# Mutating a nanobody against an EthD domain-containing protein

The target is an EthD domain-containing protein from Pseudomonadota.

Target sequence: MLAFCAYYEGQVKGSEAEFDAYIQEVHLPLVAKYPKLQQLRFLKGMTREGLPPKFYLTFELFFKDWDDFEVAKISAERQLAVEDALKLEAMFDGKIHHVVYEMQDIPVAE

Starting nanobody, numbered sequentially along the chain: QVQLVESGGGLVQAGGSLRLSCAASGSSSRIYAMGWYRQAPGKQRELVAAIFSEGITIYADSVKGRFTLSRDNAKNTVYLQMNSLKPEDTAVYYCNVVASDYYWGQGTQVTVSS

Folding the sequences together gives this model.
Amino acid sequence: MLAFCAYYEGQVKGSEAEFDAYIQEVHLPLVAKYPKLQQLRFLKGMTREGLPPKFYLTFELFFKDWDDFEVAKISAERQLAVEDALKLEAMFDGKIHHVVYEMQDIPVAE
Amino acid sequence: QVQLVESGGGLVQAGGSLRLSCAASGSSSRIYAMGWYRQAPGKQRELVAAIFSEGITIYADSVKGRFTLSRDNAKNTVYLQMNSLKPEDTAVYYCNVVASDYYWGQGTQVTVSS
Repeated sequence: MLAFCAYYEGQVKGSEAEFDAYIQEVHLPLVAKYPKLQQLRFLKGMTREGLPPKFYLTFELFFKDWDDFEVAKISAERQLAVEDALKLEAMFDGKIHHVVYEMQDIPVAE
Repeated sequence: QVQLVESGGGLVQAGGSLRLSCAASGSSSRIYAMGWYRQAPGKQRELVAAIFSEGITIYADSVKGRFTLSRDNAKNTVYLQMNSLKPEDTAVYYCNVVASDYYWGQGTQVTVSS
């Protein structure tokens, strides 16, 4: 299992409510259409112990393996989402980091 | 659903100007962004300019300083003022509205002769 993650380090230039709505209602629905995508998670950074989060938000995309990831990477669905990401970058003052993880689920006690 | 009415394309000599217009209607849902994409023969579609509901405006690097996007909020209409046109600007220009989905106009041809 692979997890492809995008980390938004910085701050929103304008309204956070507008930025969050755009991501959840426009951008992520485009990403959700990727072929072979198994799961899509949106993680909003929260204040903890009075400190702001290091990342404003994170997206997590889960794929079975590298072959499925490559199918998504070359898709028309991904091309539109990459074009839409330029709009997110215009609304955001900071850096967007990308990491691919090898992922395994660890069973937890019942 | 959103209906888009485009106008303003045509033929112009290099250095000239054109103004594109796109009016959106038929949506009761929130409009997040409006703008223009273009596609030249044999090339991929590219973003030209977009304006977000909060007023932030973005431009492709190739058009910065020459093109100006503006919006009439009362009419849900965007205008693309294209100045100092170059042959490289020749393309079909598509109005784009981002609401519940991506909506596209039928396209208007812009041709810039040398």

All structures and binding effects here are computed predictions; none comes from an experiment.

## Round 1

Q: The starting binder is our first parent. It has no reliable pose, so no contacts are known for its Phe52 (CDR2) or Asp101 (CDR3). Suppose someone swapped in F52N and D101S. Would that upgrade predicted binding?

A: No, a predicted downgrade. The pose stays uncertain, and the two mutations cannot be judged separately.

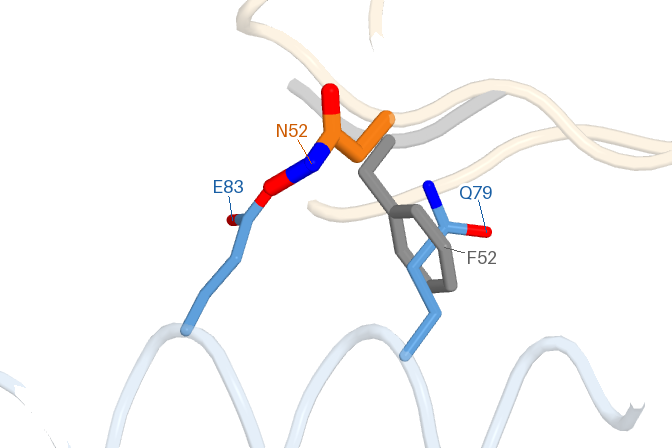
F52N near target Gln79 and Glu83 in superposed models, with the old side chain gray, the new one orange and target residues blue. Only one of the repeated predictions is pictured each time, with dashes for its possible hydrogen bonds; the text counts only contacts that most of the models share.

## Round 2

Q: F52Y adds a hydroxyl to that same ring. Is it favourable or unfavourable for modelled binding?

A: Unfavourable in the model. The ring survives, but no dependable pose emerges to explain the result.

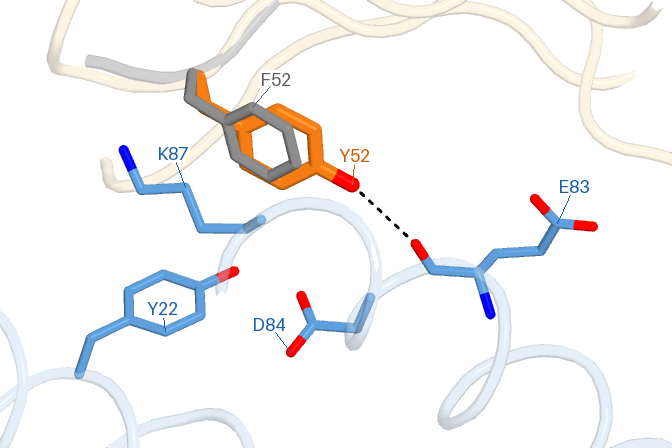
F52Y in superposed models, with target Tyr22, Glu83, Asp84 and Lys87.

## Round 3

Q: F52Q trades the ring for a flexible polar amide. In your opinion, does expected affinity go up or down?

A: Down, by prediction, again without a trustworthy pose. Position 52 may prefer a nonpolar side chain.

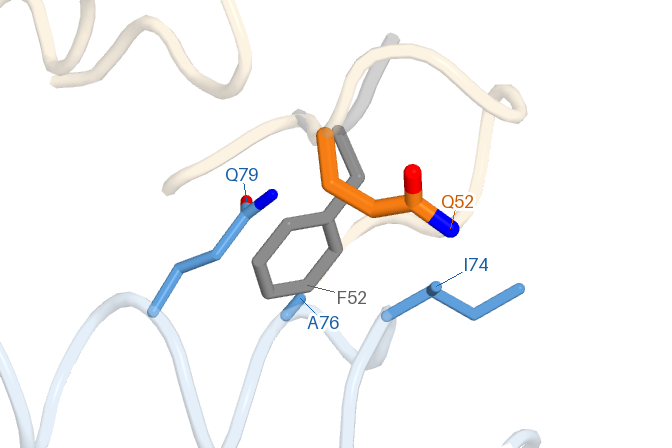
F52Q in superposed models, with target Ile74, Ala76 and Gln79.

## Round 4

Q: The binder's Tyr32, in CDR1, has no established partners. Would swapping in Y32G, which removes its side chain, upgrade predicted binding?

A: No, a predicted downgrade. Glycine gives up packing surface and loosens a loop, though no reliable contacts confirm either cause.

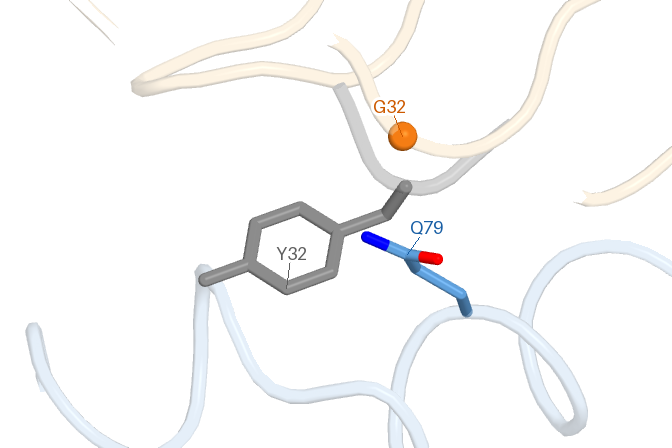
Y32G in superposed models, with target Gln79.

## Round 5

Q: Y32I puts a branched hydrocarbon in CDR1, while A50Q lengthens CDR2's Ala50, whose contacts are also unknown. Is the pair favourable or unfavourable for modelled binding?

A: Unfavourable in the model. The placement remains uncertain, and either mutation could be responsible.

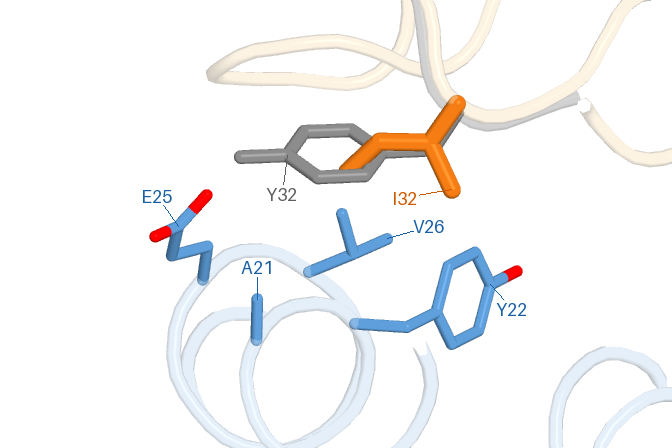
Y32I with target Ala21, Tyr22, Glu25 and Val26.

## Round 6

Q: Neither Ala33 in CDR1 nor Glu54 in CDR2 has known contacts. Do you think A33T with E54G pushes expected affinity up or down?

A: Up, by a large predicted margin, and this becomes the parent. A confident pose appears: Thr33 rests against target Tyr22 and hydrogen-bonds to target Lys87, while the Gly54 backbone hydrogen-bonds to target Glu18.

Threonine suits a spot with both aromatic and polar neighbours, and removing Glu54 plausibly relieves repulsion from Glu18. Neither mutation is tested alone, so the credit belongs to the pair.

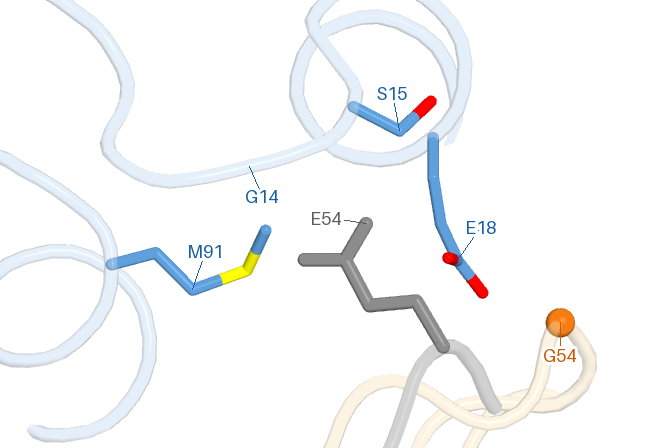
E54G with target Gly14, Ser15, Glu18 and Met91.

## Round 7

Q: The binder's Tyr32 now lies against target Tyr22, Glu25 and Val26, hydrogen-bonding to Glu25. Its Phe52 meets target Glu18, Tyr22 and Met91. Would swapping in Y32I and F52S upgrade predicted binding?

A: No, a large predicted downgrade, and the pose becomes unreliable. Both rings flanking target Tyr22 go at once, along with a hydrogen-bonding hydroxyl, which probably leaves too little to anchor the loops.

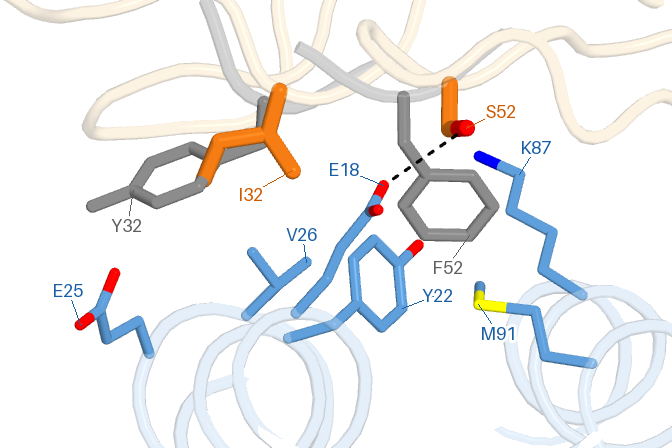
Y32I and F52S with target Glu18, Tyr22, Glu25, Val26, Lys87 and Met91.

## Round 8

Q: The binder's Thr33 touches target Tyr22 and bonds to Lys87. In CDR3, Tyr102 packs against target Leu30, Leu80 and Asp84 and hydrogen-bonds to Asp84 and Lys87. Is T33I with Y102A favourable or unfavourable for modelled binding?

A: Strongly unfavourable in the model, with no dependable pose left. Neither new side chain can hydrogen-bond, and alanine cannot cover the target leucines. Either loss may matter.

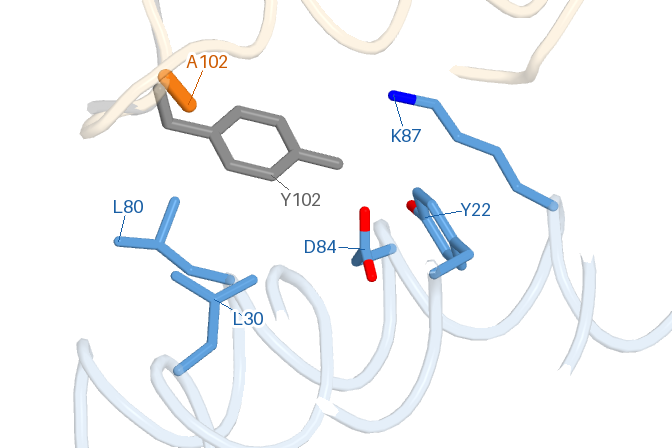
Y102A with target Tyr22, Leu30, Leu80, Asp84 and Lys87.

## Round 9

Q: The same two binder residues both bond to target Lys87. T33D offers a negative charge and Y102W a larger ring. Would you say expected affinity goes up or down?

A: Far down, by prediction, and the model cannot place the binder confidently. Aspartate might pair with lysine but may sit poorly against target Tyr22, while tryptophan lacks tyrosine's hydroxyl. Their effects cannot be separated.

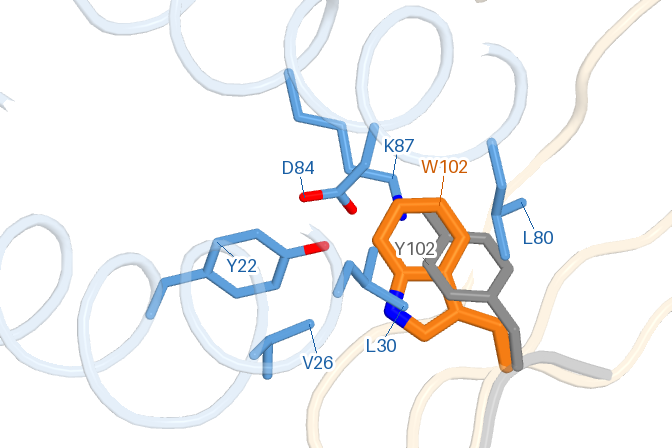
Y102W laid onto the parent's pose, with target Tyr22, Leu30, Leu80, Asp84 and Lys87.

## Round 10

Q: In CDR2, Ala50 touches target Lys87, and the Ser53 backbone hydrogen-bonds to target Glu18. Suppose someone swapped in A50L and S53T. Would predicted binding get an upgrade?

A: No, a large predicted downgrade. Leu50 still meets Lys87, but Thr53 only grazes Glu18. Three further binder–target contacts disappear: the Arg30–Glu25 salt bridge, the Thr33–Lys87 hydrogen bond and Leu47–Leu86 packing. Branching at one or both positions may shift the loop.

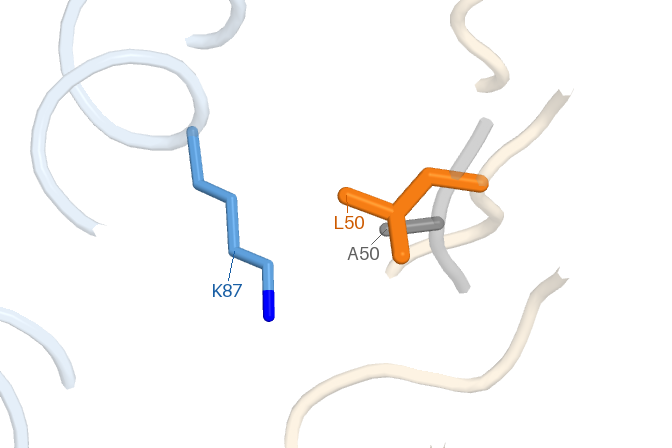
A50L with target Lys87.

## Round 11

Q: The binder's Ile58, in CDR2, sits against target Lys87, Ala90 and Met91. Is shortening it by one carbon, I58V, favourable or unfavourable for modelled binding?

A: Favourable in the model, and it is carried forward. Val58 keeps Lys87 and Ala90, while the binder's Ile56 picks up Met91 and its Leu47 gains a backbone hydrogen bond to target Glu83.

The binder loses salt bridges from Arg30 to Glu25 and Arg45 to Glu83, plus Asn96's hydrogen bond to Lys87. The smaller side chain may seat better against the helix, but these mixed changes do not clearly explain the gain.

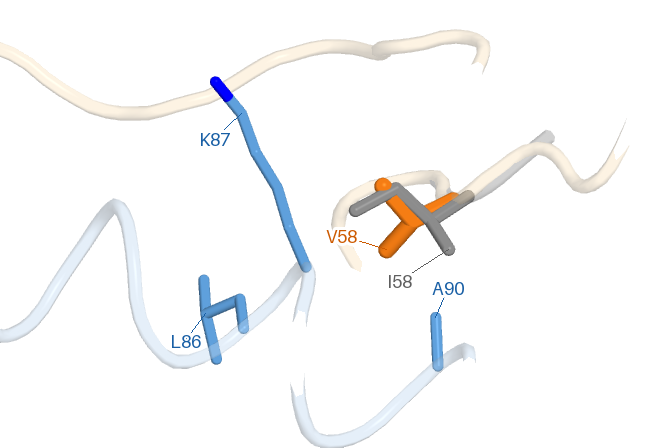
I58V in superposed models, with target Leu86, Lys87 and Ala90.

## Round 12

Q: The binder's Ser53 hydrogen-bonds to target Glu18 through its backbone. In your view, does S53N alone push expected affinity up or down?

A: Neither direction, the prediction suggests, so the parent stays. Asn53 keeps the bond, probably because it needs no particular side chain. The binder's Arg30 regains target Glu25, while its Leu47 leaves target Lys87.

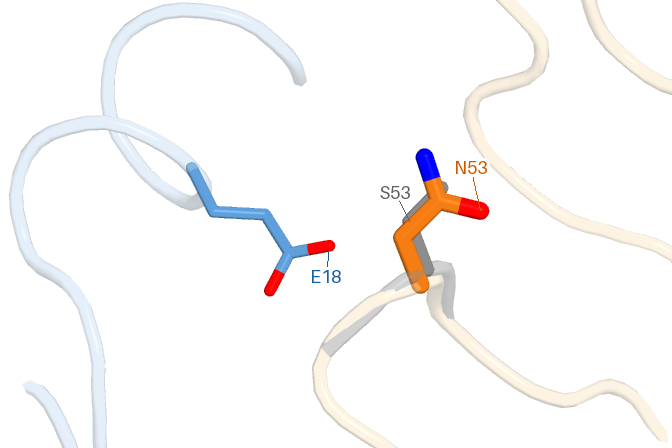
S53N with target Glu18.

## Round 13

Q: The binder's Phe52 nestles among target Glu18, Tyr22, Lys87 and Met91. Would swapping in F52P upgrade predicted binding?

A: No, a large predicted downgrade, with no reliable pose. Proline probably cannot fill the ring's space, and its rigid backbone may distort CDR2.

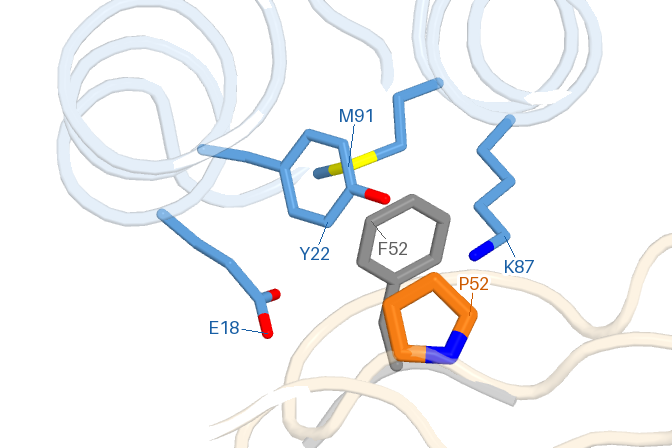
F52P laid onto the parent's pose, with target Glu18, Tyr22, Lys87 and Met91.

## Round 14

Q: F52G takes the ring away from those same partners and makes the backbone more flexible. Is it favourable or unfavourable for modelled binding?

A: Strongly unfavourable in the model. Gly52 makes no lasting contact, and the binder's Ser53 and Gly54 lose their backbone bonds to target Glu18. New contacts from binder Tyr37 to Lys87 and Ile56 to Ala90 do not compensate. The ring seems both to pack and to position its loop.

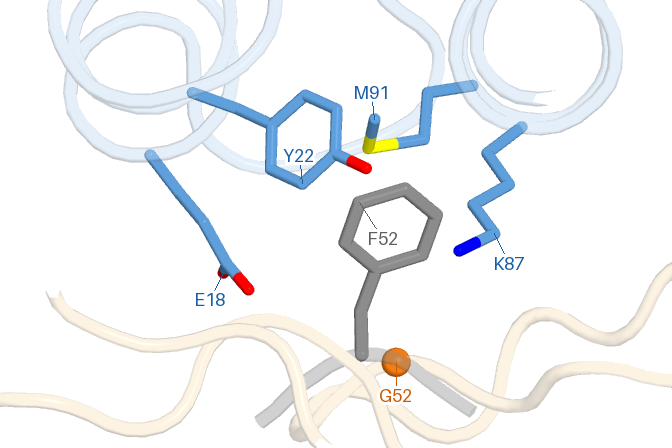
F52G with target Glu18, Tyr22, Lys87 and Met91.

## Round 15

Q: F52L keeps a hydrophobic group in that niche, while T57F adds a ring at CDR2's Thr57, which has no consistent target contact. Do you think expected affinity goes up or down?

A: Far down, by prediction, and the pose turns uncertain. Leucine may be a poor substitute for a flat ring, although T57F could also contribute.

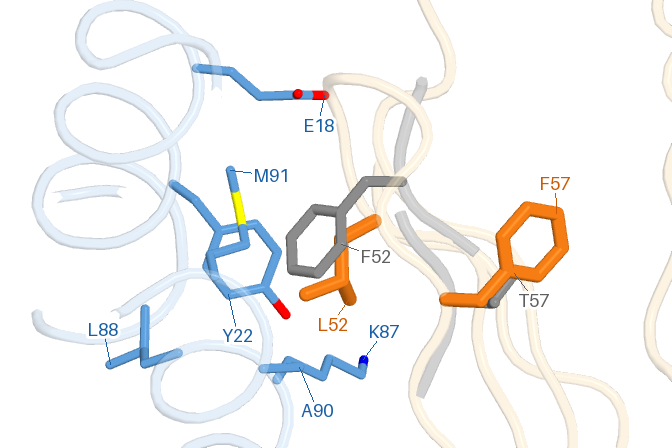
F52L and T57F laid onto the parent's pose, with target Glu18, Tyr22, Lys87, Ala90 and Met91.

## Round 16

Q: In this parent, Ala50 only brushes target Lys87. Suppose someone swapped in the much bulkier A50W. Would that upgrade predicted binding?

A: No, more of a predicted wash, and the parent stays. Trp50 packs against target Leu86 and Lys87. Binder Ser53 gains a hydrogen bond to Glu18, and Val98 reaches Tyr22. However, binder Tyr32 stops packing on Glu25, and Thr33 trades its Tyr22 contact and Lys87 hydrogen bond for packing on Lys87.

Gains and losses appear to cancel. Since tryptophan fits, size at position 50 is unlikely by itself to explain round 10.

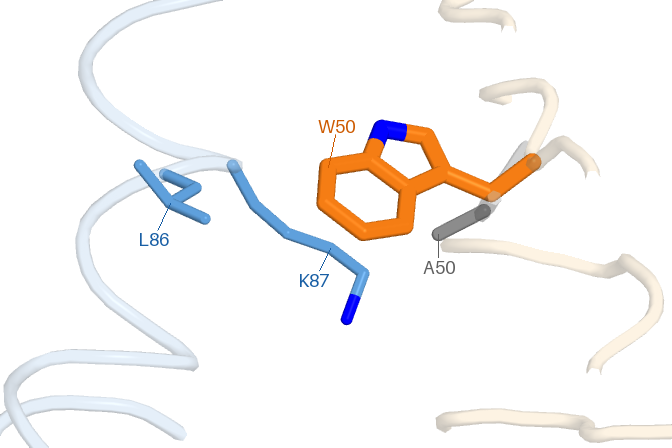
A50W with target Leu86 and Lys87.

## Round 17

Q: The binder's Ser28, in CDR1, has no regular partner on the target. Is the hydrophobic S28I favourable or unfavourable for modelled binding?

A: Favourable in the model, and it is kept, although Ile28 makes no steady contact either. Binder Arg30 regains its salt bridge to target Glu25, Thr33 packs against Lys87, and Tyr37 hydrogen-bonds to the Glu83 backbone. Binder Leu47 loses its backbone bond to Glu83, and Val58 leaves Lys87. The effect looks indirect, perhaps through the shape of CDR1.

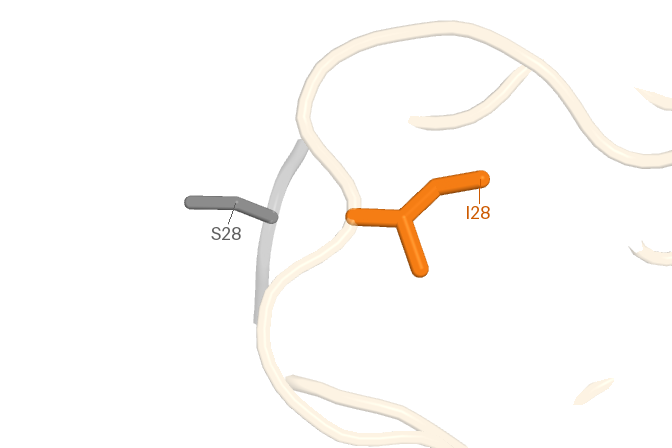
S28I in superposed models, with no target residue close enough to draw.

## The best design and what this target wants

The best design carries S28I, A33T, E54G and I58V. It has a confident modelled interface and is predicted to bind far better than the start.

Final sequence: QVQLVESGGGLVQAGGSLRLSCAASGSISRIYTMGWYRQAPGKQRELVAAIFSGGITVYADSVKGRFTLSRDNAKNTVYLQMNSLKPEDTAVYYCNVVASDYYWGQGTQVTVSS

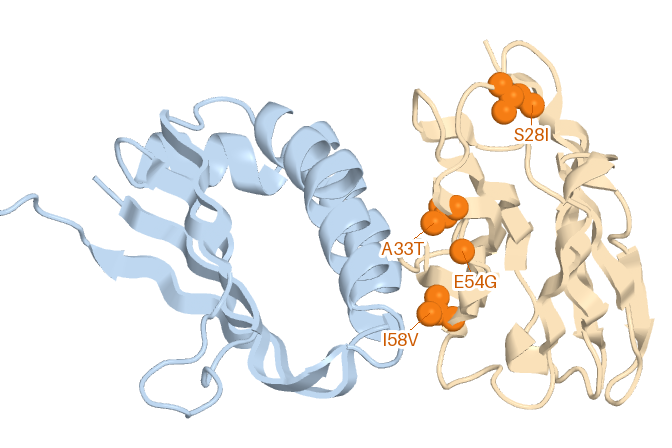
The final complex, with the target pale blue, the binder pale orange and side chains that differ from the start as orange spheres.

The predictions favour aromatic anchors on this largely helical surface. The binder's Phe52 fits among target Glu18, Tyr22, Lys87 and Met91, and every variant replacing it fares worse. Binder Tyr32 and Tyr102 combine packing with hydrogen bonds, the first to target Glu25 and the second to Asp84 and Lys87, though the evidence for Tyr102 comes only from paired mutations.

Around these anchors, the models favour compact side chains: Thr33 by target Tyr22 and Lys87, Gly54 with its backbone beside Glu18, and Val58 on Ala90 and Met91. Binder Arg30 and Arg45 supply positive charge for target Glu25 and Glu83, and isoleucine at 28 seems to help indirectly. Trp50 and Asn53 are each tolerated without predicted gain.

The predictions argue against removing the anchor rings or disturbing the CDR2 backbone bonds to target Glu18, and probably against an acidic residue at binder position 54. Binder Lys64 still sits near the like-charged target Lys13, a possible weakness that remains untested.